# Fitting a nanobody to a strand between helices

A site that mixes greasy side chains, exposed backbone and charged groups poses a chemical problem: a binder must cover the nonpolar surface without stranding polar atoms away from water. The site here, a strand and its neighboring helices, belonged to an endonuclease domain-containing protein from Candidatus Binatus sp. All structures and outcomes below were computed, and none was checked at the bench.

Target sequence: MPSSESSHETARKLRRQQTAAEQILWRHLRGRRICNAKFRRQFPIGPYFTDFCSIERRVIVELDGSQHADHSGDDEVRTSYLISRGYLVLRFWNDQVLKSADAVLAGIEKVLSLDSSES

Starting nanobody: QVQLQESGGGLVQAGESLRLSCAASGGFSSLKQMGWFRQAPGKEREFVASIASFRNIDYAMDFVKGRFTISRDNSKNTLYLQMNSLKPEDTAVYYCAAHKSRTLYFNDRDYDYWGQGTQVTVSS

Folding the sequences together gives this model.
């Protein structure tokens, strides 16, 4: 038996969870549904791709996988760059979206509501 | 070194309110996001609420749909959690936590400073 079959199934499950979380969030962010904010998916800022980005609101929403990725140094460099471009960055775990989508969306809405009074 | 200490937990009846406090020492002004997590018996620790500073504006957020209000008093180096309309499912140990990053984190592994926790028990 190939040595990677259990690992292969685990990777497929994790990707389905990530895709499902992204779809749930996008369903509610698209079409200016939350605070009339325009979000774009997989939007590039400099050398980085962001999961969801509202350019005019300067808000980025990132979904983080449950894998034990070693991102500590690279994540901080990426985050510092996005913040230097004026973006407020929110990061959620995929399982938070899957388990408590309403709470995640309420958090995003709260941030957007506070920002909308600044222009 | 930043140190956090929670207080204000206790036993209350469902529907009642309770205010938690978190006193910070050793660098309160350097903390960019402070928040509350809770852990019920047999469950993983979960995010409850946070307040964060970005461009000199405080952003307050909660995951309990407006039943909890988070605030901070910089003159007292204290974070507060006002918990209203308490339900038995709010029963947990509540932890104060903080970090110095300007990213808004909602996962406990991203928080650097933790208190020892205060028990909140809501009876029916």
């Amino acid at each position: 038996m190939p040595s990677s079959e259990s690992s292969h199934e685990t990777a497929r499950k994790l990707r389905r969870q990530q895709t499902a979380a992204e779809q749930i969030l996008w369903r509610h962010l698209r079409g200016r549904r939350i605070c009339n904010a325009k979000f774009r998916r997989q939007f590039p800022i400099g050398p980085y791709f962001t999961d969801f980005c509202s350019i005019e609101r300067r808000v980025i929403v990132e979904l983080d996988g449950s894998q034990h990725a070693d991102h500590s140094g690279d994540d901080e460099v990426r985050t510092s760059y996005l913040i230097s471009r004026g973006y407020l960055v929110l990061r959620f775990w995929n399982d938070q979206v899957l388990k408590s989508a309403d709470a995640v969306l309420a958090g995003i809405e709260k941030v957007l509501s506070l920002d909308s009074s600044e222009s | 070194q930043v140190q956090l200490q929670e207080s204000g937990g206790g036993l209350v009846q469902a529907g009642e309110s309770l205010r938690l406090s978190c006193a910070a020492s050793g660098g309160f002004s350097s903390l960019k996001q402070m928040g509350w997590f809770r852990q019920a018996p047999g469950k993983e620790r979960e995010f409850v609420a946070s307040i964060a500073s970005f461009r000199n504006i405080d952003y307050a957020m909660d995951f309990v749909k407006g039943r909890f209000t988070i605030s901070r008093d910089n003159s007292k180096n204290t974070l507060y959690l006002q918990m209203n309309s308490l339900k038995p499912e709010d029963t947990a140990v509540y932890y104060c936590a903080a970090h110095k990053s300007r990213t808004l984190y909602f996962n406990d592994r991203d928080y650097d400073y933790w208190g020892q926790g205060t028990q909140v028990t809501v009876s029916s």

Residues are numbered sequentially along each chain, without an antibody numbering scheme. Initially, the binder's CDR3 lay along target residues L88 to W93, while CDR2 and the adjoining framework reached toward the target's helices. Each variant added a mutation to the incumbent, the best design so far, and was compared with it.

## N107T

The binder's N107, in CDR3, rested against target W93. With threonine engineered in, the target was predicted to find the nanobody a far looser partner, and the incumbent stayed. T107 kept the W93 contact and even added a hydrogen bond to it, so the contacts did not explain the loss. Threonine's branching near the backbone may have suited the loop poorly.

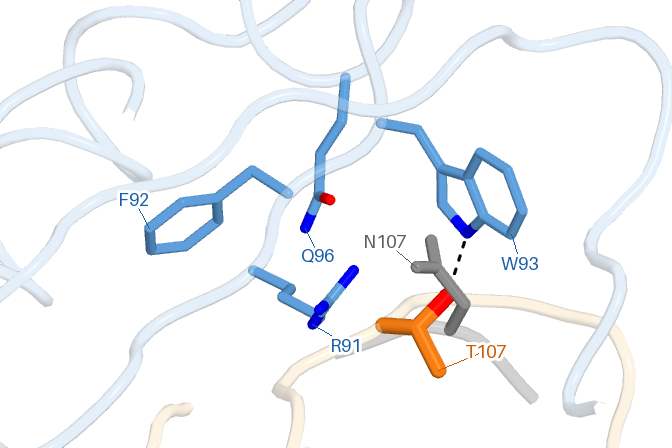
N107T near target R91, F92, W93 and Q96, with the old side chain gray, the new one orange and target residues blue. Each close-up shows one of several predicted models, with close polar atoms joined by dashes; the text goes by what most predictions agree on, which may be fewer bonds.

## L104M

L104, in CDR3, lay against target L88 and L90, and its backbone hydrogen-bonded to that of target V89 and R91. Methionine was computed to be unfavorable and was dropped. All those contacts survived, leaving the cause unclear. A flexible, unbranched side chain may have cost more to hold in place.

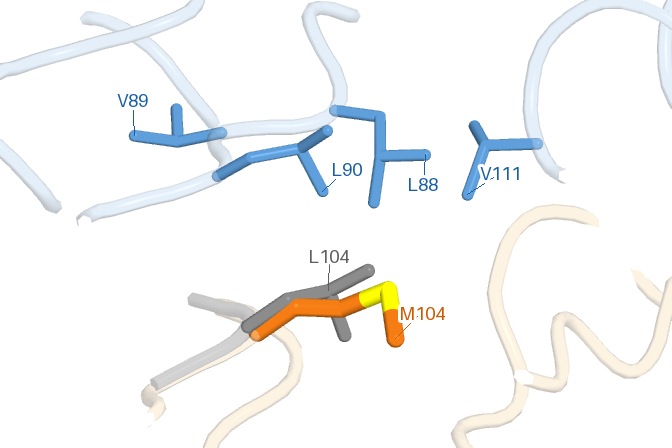
L104M beside target L88, V89, L90 and V111.

## F54Y

F54, in CDR2, sat against target Y87 and L88. For this binder, tyrosine was predicted to hinder binding severely, and it was rejected. Y54 only grazed target I83, G86, Y87 and L88. The added hydroxyl probably kept the ring from settling onto this largely nonpolar patch.

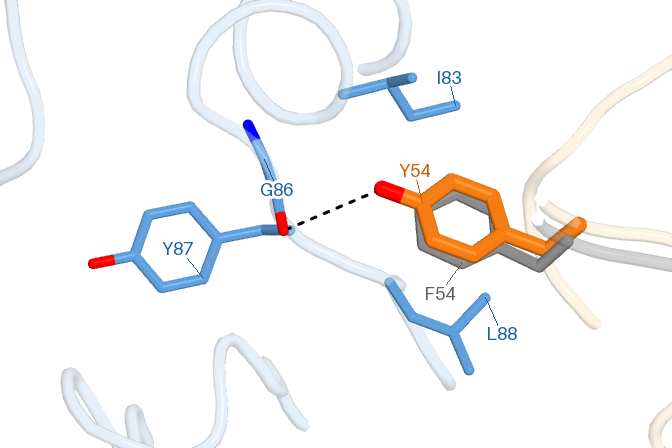
F54Y near target I83, G86, Y87 and L88.

## L104I

This mutation rearranged the branching of the leucine that covered target L88 and L90. Isoleucine seemed binding-neutral in the model, so the incumbent remained. I104 preserved both contacts and the backbone pairing, suggesting that leucine's exact shape was not essential.

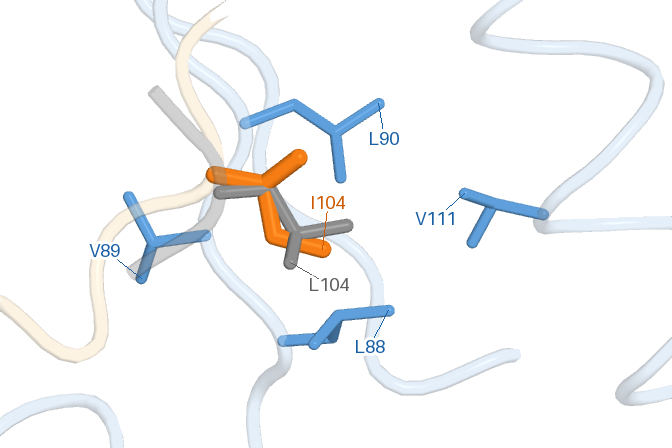
L104I beside target L88, V89, L90 and V111.

## R109L

R109, in CDR3, leaned on target W93. The model estimated that leucine diminished binding, and arginine was kept. L109 still touched W93, but binder T103 lost target V89, and binder M61 traded target K110 for F92. Arginine can lay its flat, charged tip against an aromatic ring, which leucine presumably could not imitate.

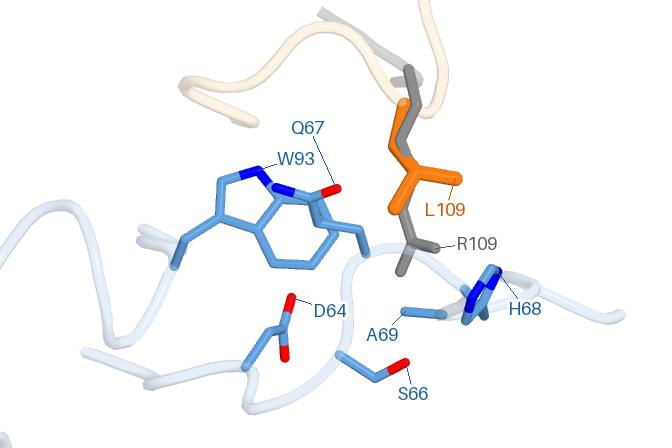
R109L with target W93 and nearby D64, S66, Q67, H68 and A69.

## Y105F

Y105, in CDR3, lay against target R91. With phenylalanine there, predicted binding was comparable, and the incumbent held. F105 retained R91 and also reached target H71. The ring apparently mattered more than the hydroxyl in this design.

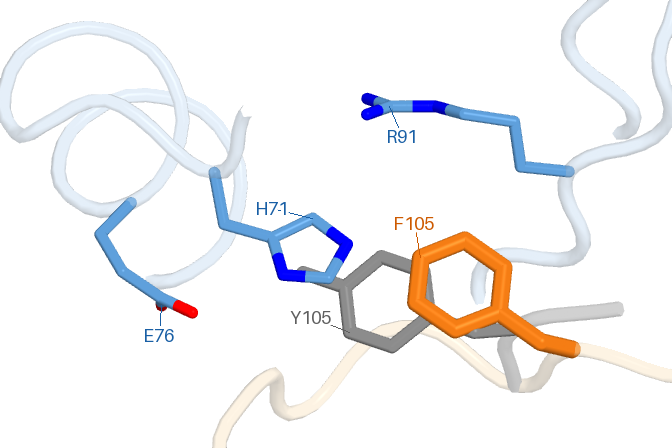
Y105F near target H71, E76 and R91.

## T103V

T103, in CDR3, contacted target V89 and R91. With valine engineered in, the target was expected to find the nanobody a tighter partner, and this variant became the incumbent. V103 met target T79 and V89, while binder framework residue E44 gained a salt bridge to target K99. Replacing a hydroxyl with a methyl preserved the shape and probably made the side chain cheaper to bury beside V89.

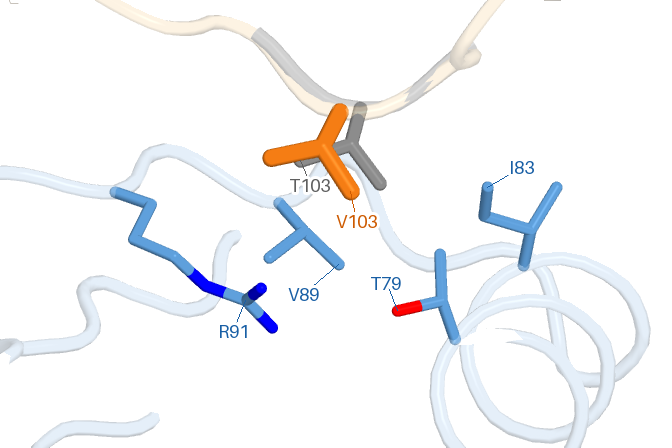
T103V among target T79, I83, V89 and R91.

## L31F

L31, in CDR1, had no lasting contact with the target. Phenylalanine was computed to be favorable and joined T103V in the incumbent. F31 made no lasting contact either, but hydrogen bonds appeared from binder R102 to target S80 and from binder Y105 to target R91. The benefit was probably indirect, perhaps through better support for CDR3.

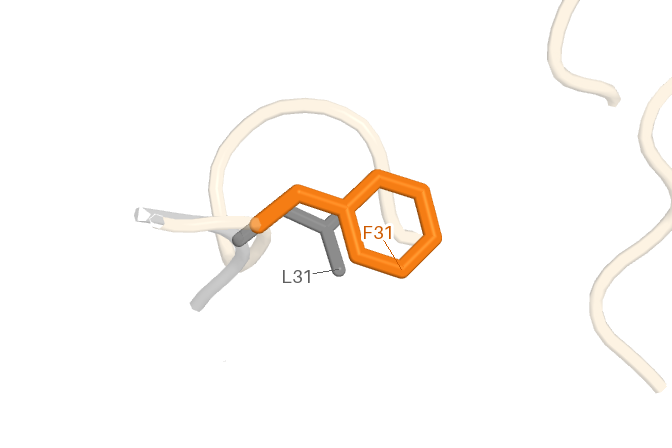
L31F, with no target residue close enough to be drawn.

## Y105D

The binder's Y105 now both lay against target R91 and hydrogen-bonded to it. Aspartate was predicted to hinder binding greatly and was discarded. D105 formed a salt bridge with R91, but binder R102 lost target S80 and I83, and binder R55 lost target G86. New contacts from binder F63 and F106 did not compensate. Since phenylalanine had been tolerated, the likely lesson was that an opposite charge could not replace the ring.

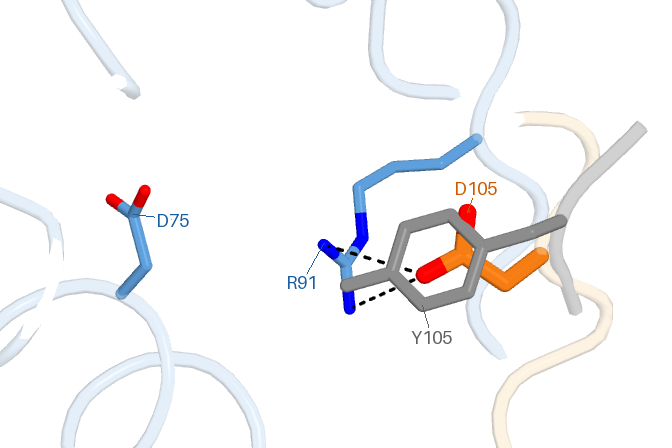
Y105D near target D75 and R91.

## Y59F

Y59, in CDR2, touched target L88, V111 and L114 and hydrogen-bonded to target D115. Phenylalanine appeared to help binding in the model and was carried forward with T103V and L31F. The nanobody settled into a different position, with F59 against target K110 and L114. The backbone of binder A60 hydrogen-bonded to K110, and binder M61 reached target A106, although contacts with target G86 and Y87 and a hydrogen bond to target Q96 were lost. Removing the hydroxyl may have freed the binder to sit better against the helix.

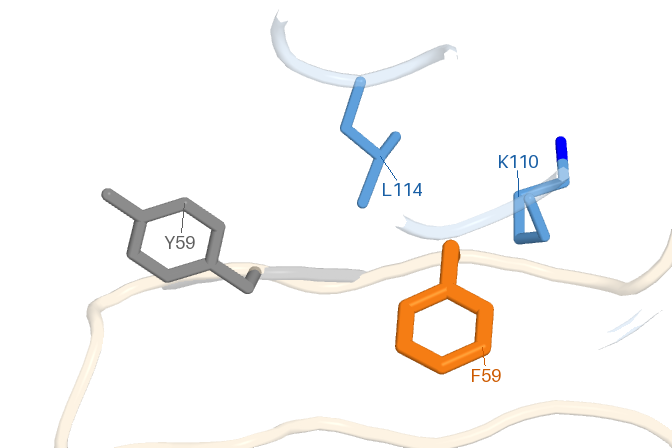
Y59F beside target K110 and L114, with the old binder superimposed on the new pose.

## R109F

In this incumbent, binder R109 lay against target W93 and also formed a salt bridge with target D95. The model estimated that phenylalanine sharply diminished binding, so it was not adopted. F109 touched target Q67, H68 and W93, but the nanobody moved, and both the D95 bridge and the one from binder E44 to target K99 disappeared. Together with R109L, this suggested that nonpolar contact with W93 could not substitute for arginine's charge and reach.

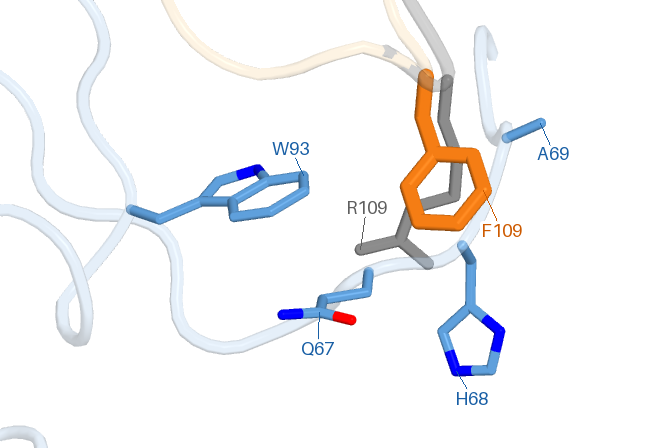
R109F near target Q67, H68, A69 and W93, with the old binder superimposed on the new pose.

## L104F

The binder's L104 still covered target L88 and L90, with its backbone paired to target V89. Binding with phenylalanine was expected to be comparable, and leucine stayed. F104 kept these contacts and added backbone pairing with target R91, while binder F106 lost target L90 and binder A60 lost its hydrogen bond to target K110. Gains and losses may have canceled. The position seemed to accept branched or aromatic side chains more readily than methionine.

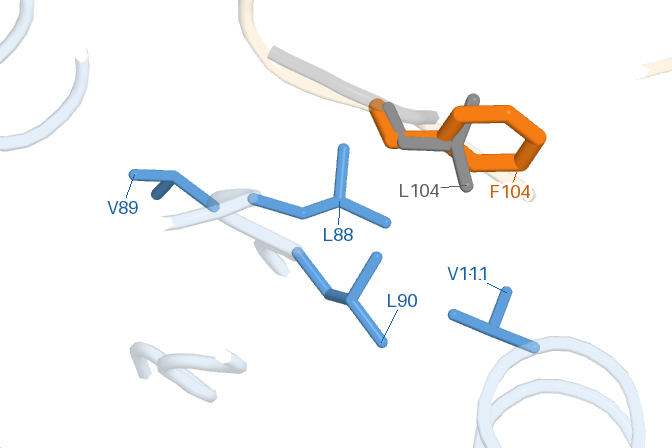
L104F beside target L88, V89, L90 and V111.

## D110P

The binder's D110, in CDR3, touched target W93 and hydrogen-bonded to it. Proline was predicted to make the nanobody a much looser partner, and the incumbent stood. P110 merely brushed target H71, and the binder was displaced, losing the bridge from its E44 to target K99 while gaining one from its R55 to target D115. Proline has no side-chain hydrogen-bonding group and constrains the backbone, and either property could have been responsible.

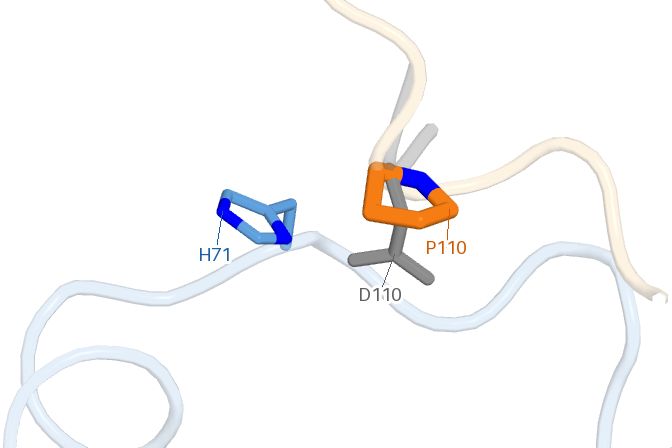
D110P near target H71, with the old binder superimposed on the new pose.

## F54L

The binder's F54 now rested on target L88 alone. Leucine was computed to be unfavorable and was set aside. L54 still met L88, but binder R55 left that residue to hydrogen-bond with the backbone of target G86. Binder M61 lost target A106, and binder D62 lost its salt bridge to target K110. Taken with F54Y, this pointed to a preference for a flat ring without a polar tip.

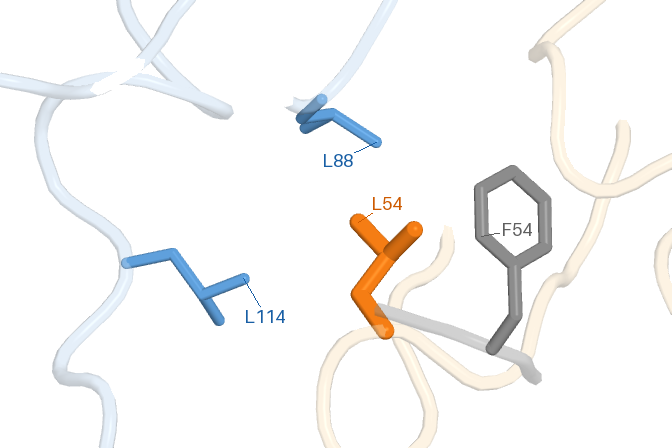
F54L near target L88 and L114, with the old binder superimposed on the new pose.

## V103F

The binder's V103 contacted target V89 and R91 in the incumbent. With phenylalanine, predicted binding was poorer, and valine was retained. F103 kept both contacts and added target T79, but binder Y105 lost its hydrogen bond to R91, and the bridge from binder E44 to target K99 broke. The ring probably crowded a spot suited to a compact nonpolar side chain.

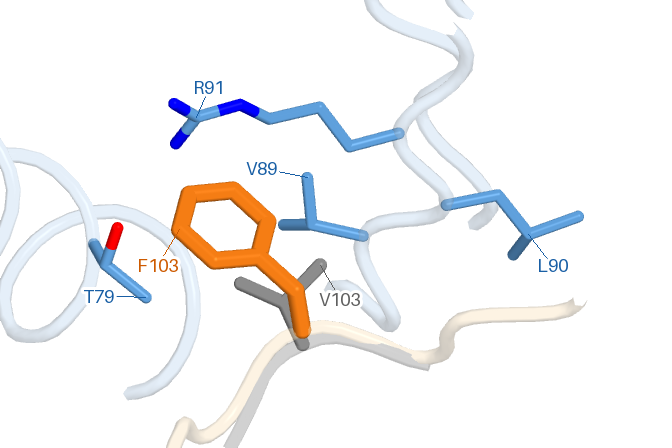
V103F among target T79, V89, L90 and R91.

## The resulting nanobody

The best design combined T103V, L31F and Y59F. It was predicted to bind far better than the starting nanobody, and its interface was modelled with confidence.

Final sequence: QVQLQESGGGLVQAGESLRLSCAASGGFSSFKQMGWFRQAPGKEREFVASIASFRNIDFAMDFVKGRFTISRDNSKNTLYLQMNSLKPEDTAVYYCAAHKSRVLYFNDRDYDYWGQGTQVTVSS

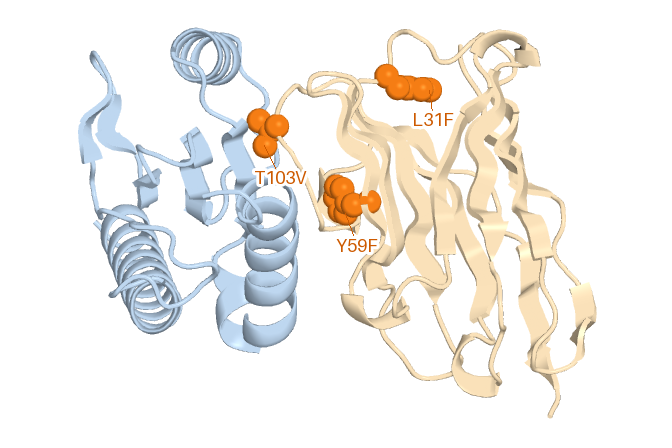
The final complex, with the target pale blue, the binder pale orange and side chains that differ from the start shown as orange spheres.

## What this target asks of a binder

The predictions favored a CDR3 paired with the target's strand through the backbone of residue 104. That position took leucine, isoleucine or phenylalanine over target L88 and L90. Beside it, the preferences were compact valine at 103 against target V89 and an aromatic ring at 105 against target R91. Binder F106, never varied, covered target L90, F92, G107 and V111.

Around target W93, the predictions favored keeping the binder's polar side chains: N107, which ended up hydrogen-bonded to target Q96, R109 bridging to target D95, and D110 hydrogen-bonded to W93 itself. Phenylalanine was preferred at binder position 54 against target L88, at 59 against target K110 and L114, and at 31, away from the interface. Framework residues E44 and D62 supplied salt bridges to target K99 and K110, though neither was mutated.

The predictions argued against hydroxyls at binder positions 54, 59 and 103, leucine at 54, bulk at 103, methionine at 104, aspartate at 105, threonine at 107, nonpolar replacements at 109 and proline at 110. A new hydrogen bond or salt bridge did not by itself make a mutation favorable, so each was best judged by its modelled effect on the whole interface.